Researcher: The target is the curli assembly protein CsgC from Rhodothermales, possibly one domain of it. Both chains are numbered sequentially.
Target sequence: MMRLLVLLGALFACMSSPSSLPSRSAQIHVERGATYVLSAVAEADGPARGAYDIEVRRQGAAGSSVARQSGAFELLDAGTRTLSTQSVSAAPGDHIVVSLTVTWADGQISRDALDETVGDAPAR
Starting nanobody, the first parent sequence: QVQLVETGGGLVQAGGSLRLSCAASGSISSIKTMGWFRQAPGKEREFVATINTGSGITYYADSVKGRFTISRDNGKNMVYLQMHSLKPEDTAIYYCAASRRESVRLRSLFPYWGQGTQVTVSS
Structures and outcomes alike are computed, not measured: each verdict on binding reflects how well the interface scores in a predicted structure.

Researcher: The first candidate is I57G+Y59M+L106H, with two mutations in CDR2 and one in CDR3. How does it fare?

Modeller: It ranks far worse, so the parent sequence stays. In the parent, the binder's Ile57 covers the target's His29 and Glu31, Tyr59 packs against Gln27 and Asp112 and hydrogen-bonds to Asp112, and Leu106 sits among Pro22, Ser23, Arg24, Glu43 and Ala44. The candidate gives no interface reliable enough to read. One likely factor is that glycine has no side chain with which to cover His29 and Glu31, but the three mutations can't be separated.

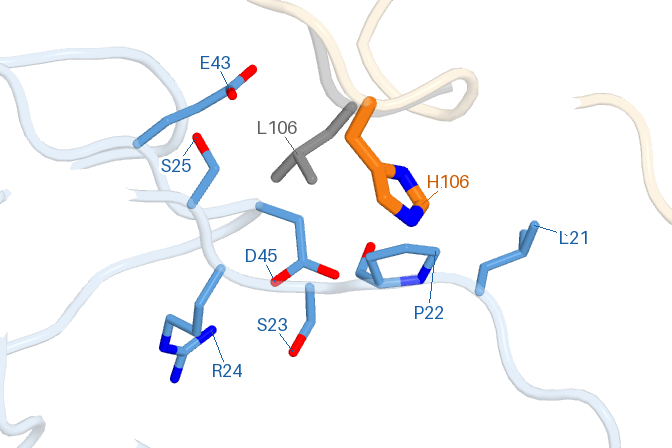
L106H, old side chain gray and new one orange, laid onto the parent's pose beside the target's Pro22, Ser23, Arg24 and Glu43 in blue. The close-ups each come from a single predicted structure, whose polar contacts are dashed; the text counts only contacts that most of the models share.

Researcher: Next is R101D+V104R+L106M, all in CDR3. Does it help?

Modeller: No, it is predicted to be strongly deleterious, and the parent sequence is kept. The binder's Arg101 had packed on the target's Ala78 and hydrogen-bonded to its backbone, while Val104 rested on Glu43. The new pose is too uncertain to show what replaces those contacts. Methionine is nonpolar like leucine, so a change in polarity at 106 is unlikely to be the explanation. The contacts don't say which mutation matters most.

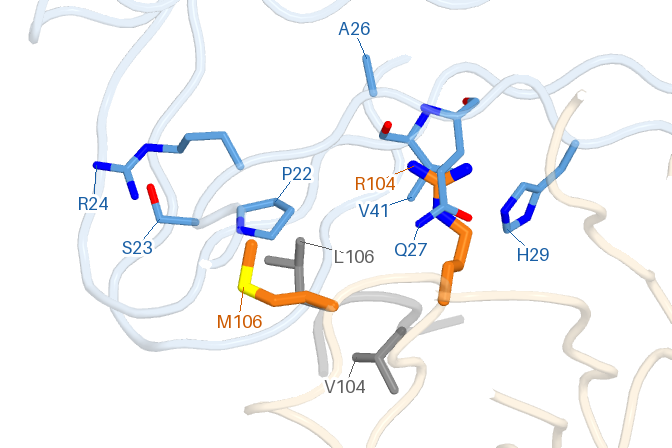
L106M and V104R laid onto the parent's pose, with the target's Ser23, Arg24, Gln27 and Val41.

Researcher: What about V104S+R105H, which changes two neighbours in CDR3?

Modeller: This candidate ranks worse, and the parent sequence stands. Here the interface can be read. Ser104 hydrogen-bonds to the target's Gln27 and Glu43, where Val104 had only packed on Glu43. His105 keeps Arg105's packing on Ser25 and Gln27 and gains a hydrogen bond to Gln27, but loses the one to Ala26's backbone. Elsewhere, Arg101 forms a salt bridge with Asp77, while Tyr59 loses all contact with Asp112. That distant loss may outweigh the local gains.

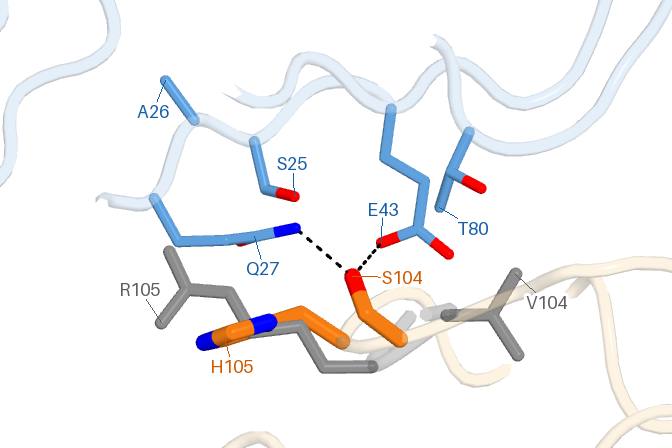
R105H and V104S beside the target's Ser25, Ala26, Gln27, Glu43 and Thr80.

Researcher: V104I+R105K+L109V makes gentler swaps in the same loop. Is it tolerated?

Modeller: Not according to the predictions: it ranks worse and isn't carried forward. Ile104 reaches more of the target than valine did, touching Gln27, Val41, Glu43 and Thr80. Lys105 keeps Ser25 but gives up Gln27 and the bond to Ala26's backbone. Val109, smaller than leucine, keeps Asp45 but loses Glu43. Once again Tyr59 comes away from Asp112, which may be part of the cost.

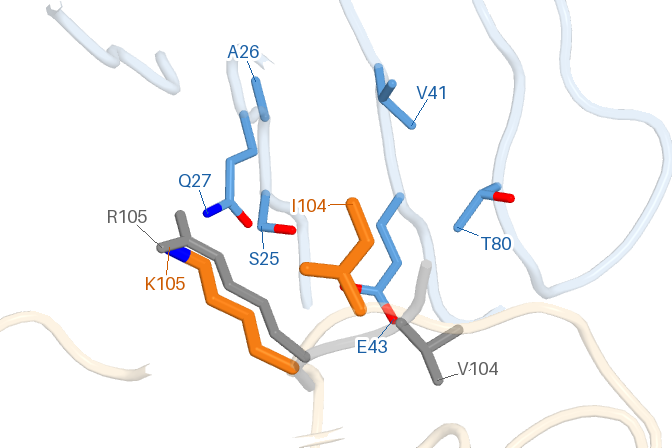
R105K and V104I beside the target's Ser25, Gln27, Val41, Glu43 and Thr80.

Researcher: And I57M+L106Q, one mutation in each of CDR2 and CDR3?

Modeller: It is predicted to be very harmful, leaving the parent sequence in place. Ile57's cover over the target's His29 and Glu31 and Leu106's place between Pro22 and Ala44 both become unreadable. Glutamine is about as long as leucine but polar, so it probably suits a spot filled by nonpolar packing less well. Methionine at 57 could also contribute.

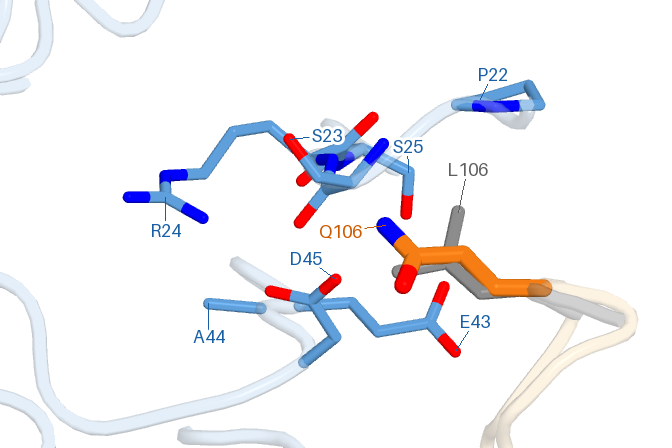
L106Q laid onto the parent's pose, with the target's Pro22, Ser23, Arg24, Glu43 and Ala44.

Researcher: N52S+R101Y+L106F puts two aromatic residues into CDR3 and a serine into CDR2. What is the verdict?

Modeller: It ranks far worse, and the parent sequence remains. Asn52 had no steady contact with the target, so N52S removes nothing visible. Arg101 had been bonded to Ala78's backbone, and Leu106 had been packed around Arg24 and Glu43. No dependable pose replaces them. Phenylalanine is nonpolar but bulkier than leucine, so a poor fit at 106 is possible, though not isolated here.

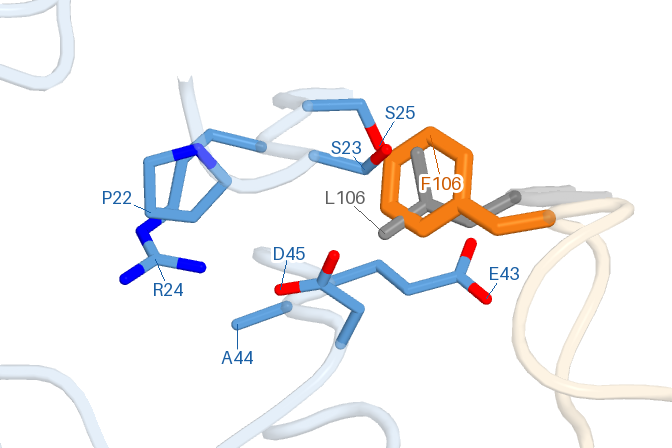
L106F beside the target's Pro22, Ser23, Arg24, Glu43 and Ala44.

Researcher: Consider R101L+E102L+R107V, which swaps three charged CDR3 residues for nonpolar ones.

Modeller: That is predicted to be severely deleterious, so the parent sequence is unchanged. Arg101 had served Ala78, Glu102 had made a backbone hydrogen bond to the target's Thr80, and Arg107 had packed on Leu21. None of this can be traced with confidence in the candidate. The contacts alone don't assign the blame.

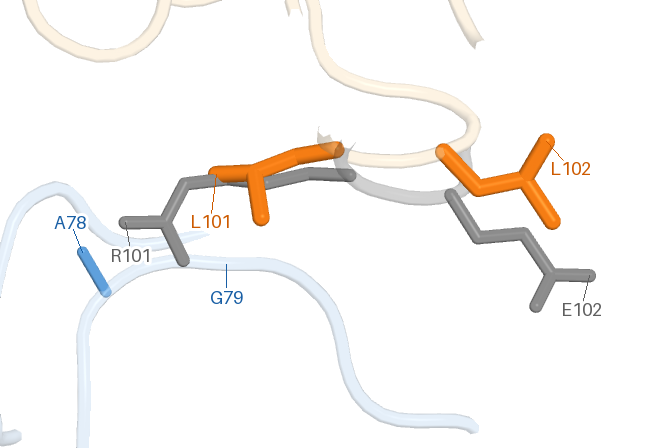
R101L and E102L beside the target's Ala78 and Gly79.

Researcher: I57L+Y59L+S108E returns to CDR2 and adds an acid in CDR3. Better or worse?

Modeller: Far worse, and the parent sequence is retained. Tyr59 had both packed on and hydrogen-bonded to the target's Asp112. Leucine can pack, but its side chain can't form a hydrogen bond, which is a plausible part of the loss. Ser108 had only grazed Asp45, and Ile57 had covered His29 and Glu31. With no trustworthy pose, the shares remain unknown.

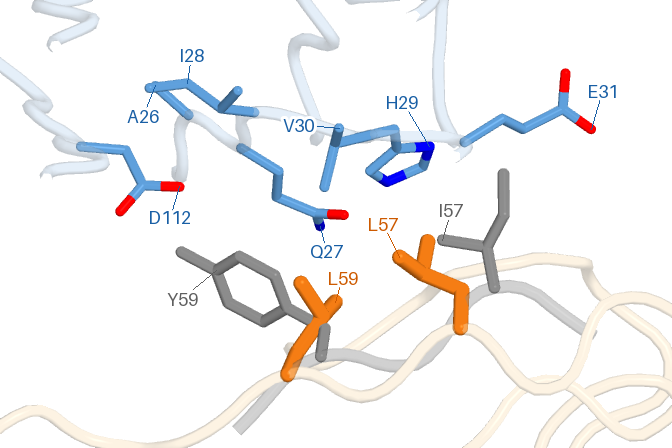
Y59L and I57L beside the target's Gln27, His29, Glu31 and Asp112.

Researcher: Now R101L+R107V, without any change at Glu102.

Modeller: It ranks worse, though not drastically, and the parent sequence holds. Leu101 only skims the target's Ala78 and Gly79, and the hydrogen bond to Ala78's backbone is gone. Val107, shorter than arginine, barely meets Leu21. Lys65 also loses its packing on Arg124, while Glu44 gains a hydrogen bond to Ser20. The earlier candidate that added E102L to this same pair fell much further, so E102L appears harmful in that setting.

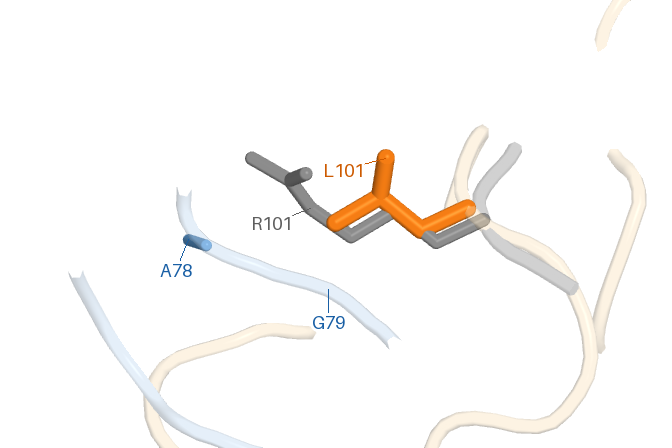
R101L beside the target's Ala78 and Gly79.

Researcher: R107N+S108T+L109K changes three consecutive residues near the end of CDR3. What happens?

Modeller: The prediction is strongly harmful, and the parent sequence stays. Arg107 had packed on the target's Leu21, and Leu109 on Glu43 and Asp45. A lysine at 109 might be expected to suit those two acids by charge, yet that doesn't rescue the candidate. Asparagine is much shorter than arginine, so it probably reaches Leu21 less well. The predicted pose is too unsure to confirm either point.

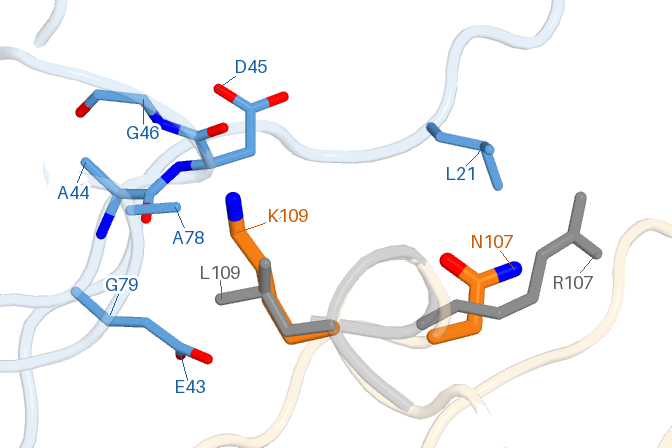
L109K and R107N laid onto the parent's pose, with the target's Leu21, Glu43, Asp45 and Ala78.

Researcher: R101F+L109I keeps position 109 nonpolar. Is that enough?

Modeller: No, this candidate ranks far worse and is dropped in favour of the parent sequence. Phenylalanine can't replace Arg101's side-chain hydrogen bond to Ala78's backbone. Isoleucine is as nonpolar as Leu109 but branches differently, so shape may count beside the target's Glu43 and Asp45. No clear interface emerges to test that.

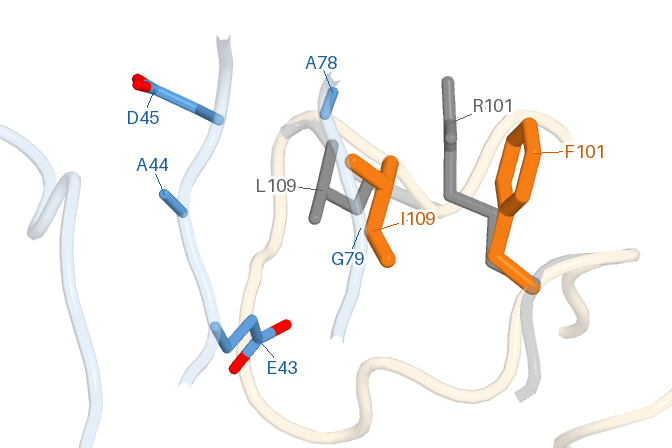
L109I and R101F laid onto the parent's pose, with the target's Glu43, Asp45, Ala78 and Gly79.

Researcher: What does N52R+R101I+L106Y do, with one mutation in CDR2 and two in CDR3?

Modeller: It is predicted to be highly deleterious, so nothing carries over to the parent sequence. Asn52 had no steady partner, Arg101 had held Ala78, and Leu106 had filled the space around the target's Ser23, Arg24 and Glu43. Tyrosine is larger than leucine and carries a polar group, so it may fit there poorly. That stays an inference, since the pose is unreliable and three mutations came together.

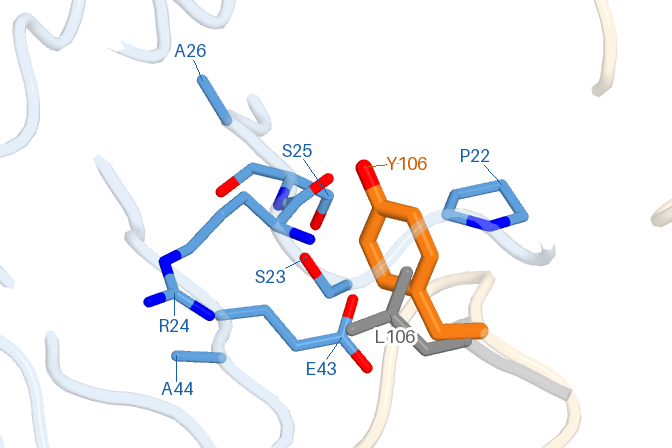
L106Y laid onto the parent's pose, with the target's Pro22, Ser23, Arg24, Glu43 and Ala44.

Researcher: And L106T+L109D, which replaces both CDR3 leucines?

Modeller: It ranks far worse, and the parent sequence is kept. Leu109 had packed on the target's Glu43 and Asp45, so an aspartate there probably meets repulsion from like charges. Threonine is also smaller and more polar than Leu106. The predicted complex is too vague to apportion the damage.

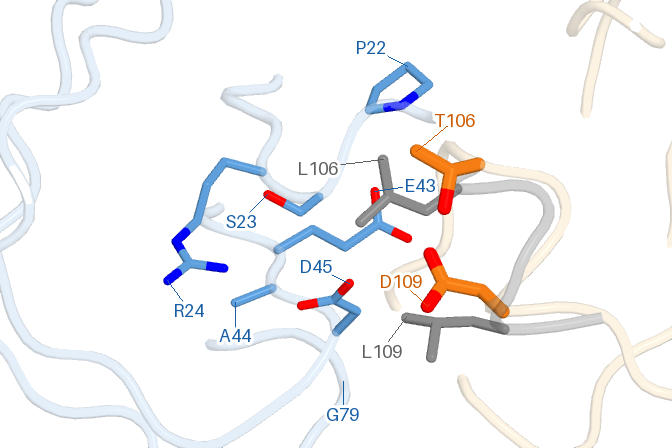
L106T and L109D laid onto the parent's pose, with the target's Arg24, Glu43, Ala44 and Asp45.

Researcher: Take N52D+E102P+S103K, with one mutation in CDR2 and two in CDR3.

Modeller: This one ranks better and becomes the new parent sequence. Asp52, like Asn52, has no steady target contact. Pro102 preserves the backbone hydrogen bond to the target's Thr80, and Lys103 preserves the one to Gln27. Lys103 also packs on His29 and Thr80 and hydrogen-bonds to Thr82, while Glu44 gains packing on Leu21. Lysine's longer side chain plausibly explains the extra reach, but the benefit belongs to the trio.

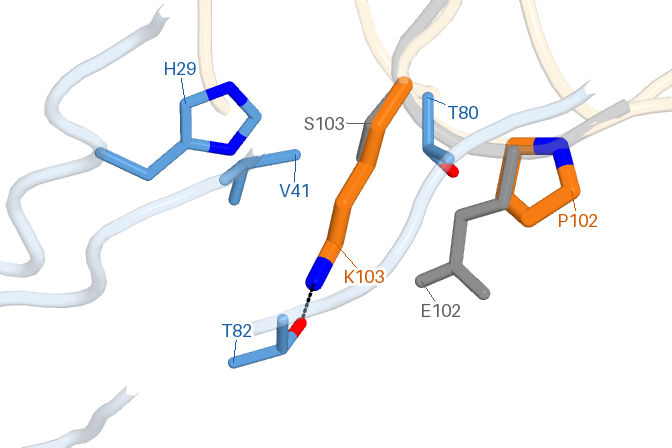
S103K and E102P beside the target's His29, Val41, Thr80 and Thr82.

Researcher: From that new parent sequence, how does R101F+K103Q do?

Modeller: It is predicted to be very harmful and isn't adopted. Phe101 packs on the target's Ala78 and Gly79 but lacks the hydrogen bond to Ala78's backbone. Gln103 keeps the backbone bond to Gln27 and the packing on His29, yet loses Thr80 and Thr82, perhaps because it is shorter than lysine. Glu44 also leaves Leu21. These modest changes don't fully explain so large a drop.

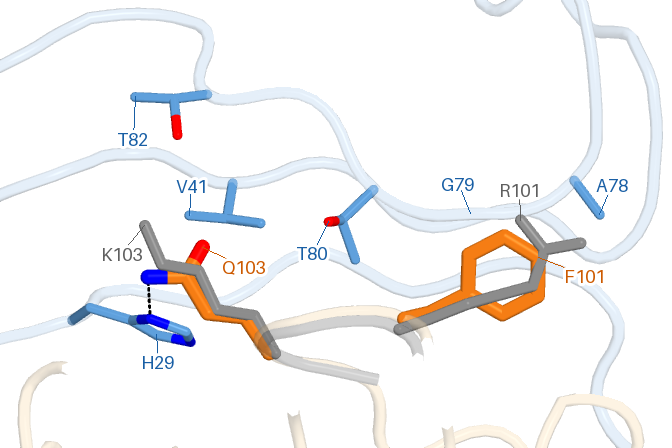
K103Q and R101F beside the target's His29, Ala78, Gly79, Thr80 and Thr82.

Researcher: Finally for CDR3, R101L+R105S removes two arginines from the same parent sequence. Does it survive?

Modeller: It does more than that: it is predicted to be beneficial and replaces the parent sequence. Ser105 trades Arg105's packing on the target's Ser25 and Gln27 for hydrogen bonds to Gln27 and Glu43, and keeps the backbone bond to Glu43. Leu101 merely skims Ala78 and Gly79. Some packing disappears too: Glu44 on Leu21, Lys103 on Thr80 and Val104 on Glu43. A small polar side chain may suit Gln27 and Glu43, though R101L could share the credit.

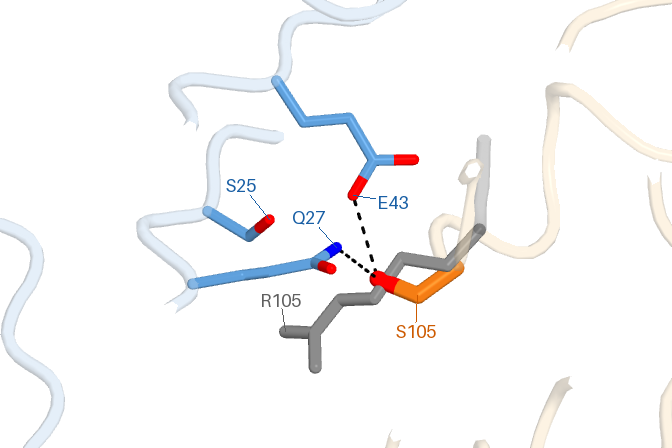
R105S beside the target's Ser25, Gln27 and Glu43.

Researcher: Which sequence is the overall best?

Modeller: The current parent sequence, which carries N52D+R101L+E102P+S103K+R105S and ranks far better than the starting nanobody.
Final sequence: QVQLVETGGGLVQAGGSLRLSCAASGSISSIKTMGWFRQAPGKEREFVATIDTGSGITYYADSVKGRFTISRDNGKNMVYLQMHSLKPEDTAIYYCAASRLPKVSLRSLFPYWGQGTQVTVSS

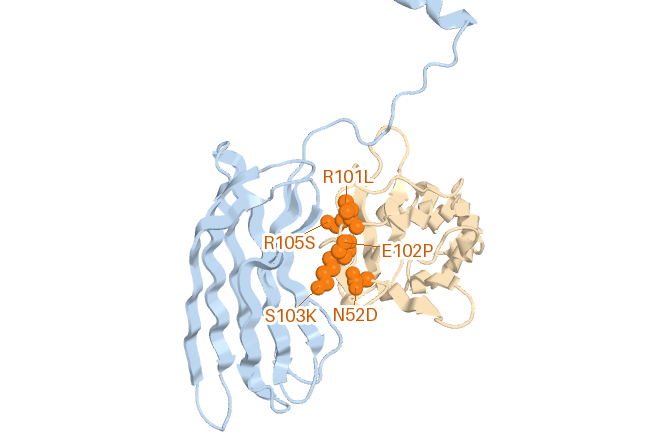
The whole final complex, target pale blue and binder pale orange, with the side chains that differ from the start as orange spheres.

Researcher: What does this target want from a binder?

Modeller: The predictions favor keeping Leu106 against the target's Ser23, Arg24, Glu43 and Ala44. Every candidate that replaced it, whether with a polar, aromatic or other nonpolar residue, ranks far worse, though always alongside other mutations. Leu109, over Glu43 and Asp45, also looks best kept: valine came in a worse candidate, and isoleucine, lysine and aspartate in far worse ones.

In CDR2, they favor a branched nonpolar Ile57 over His29 and Glu31, and a Tyr59 that can both pack and hydrogen-bond at Asp112. Lys65 adds a salt bridge to Asp112 in the final model.

Researcher: And the positions that did change?

Modeller: Position 105 seems to suit a small polar serine facing Gln27 and Glu43; histidine and lysine appeared only in worse candidates, each with a Val104 mutation. At 103, lysine beside His29 looks preferable to glutamine, with the doubt that R101F came too. Proline at 102 is compatible with the backbone bond to Thr80, whereas leucine there looks harmful.

Position 101 is less settled. Leucine appears in both better and worse candidates, while aspartate, tyrosine, phenylalanine and isoleucine appear only in far worse ones. Arg107 is probably best left alone, since both shorter replacements came in losing candidates. Position 52 never touches the target steadily, so its role stays unexplained. Above all, the predictions advise against disturbing the leucines or Tyr59 in exchange for a new contact elsewhere.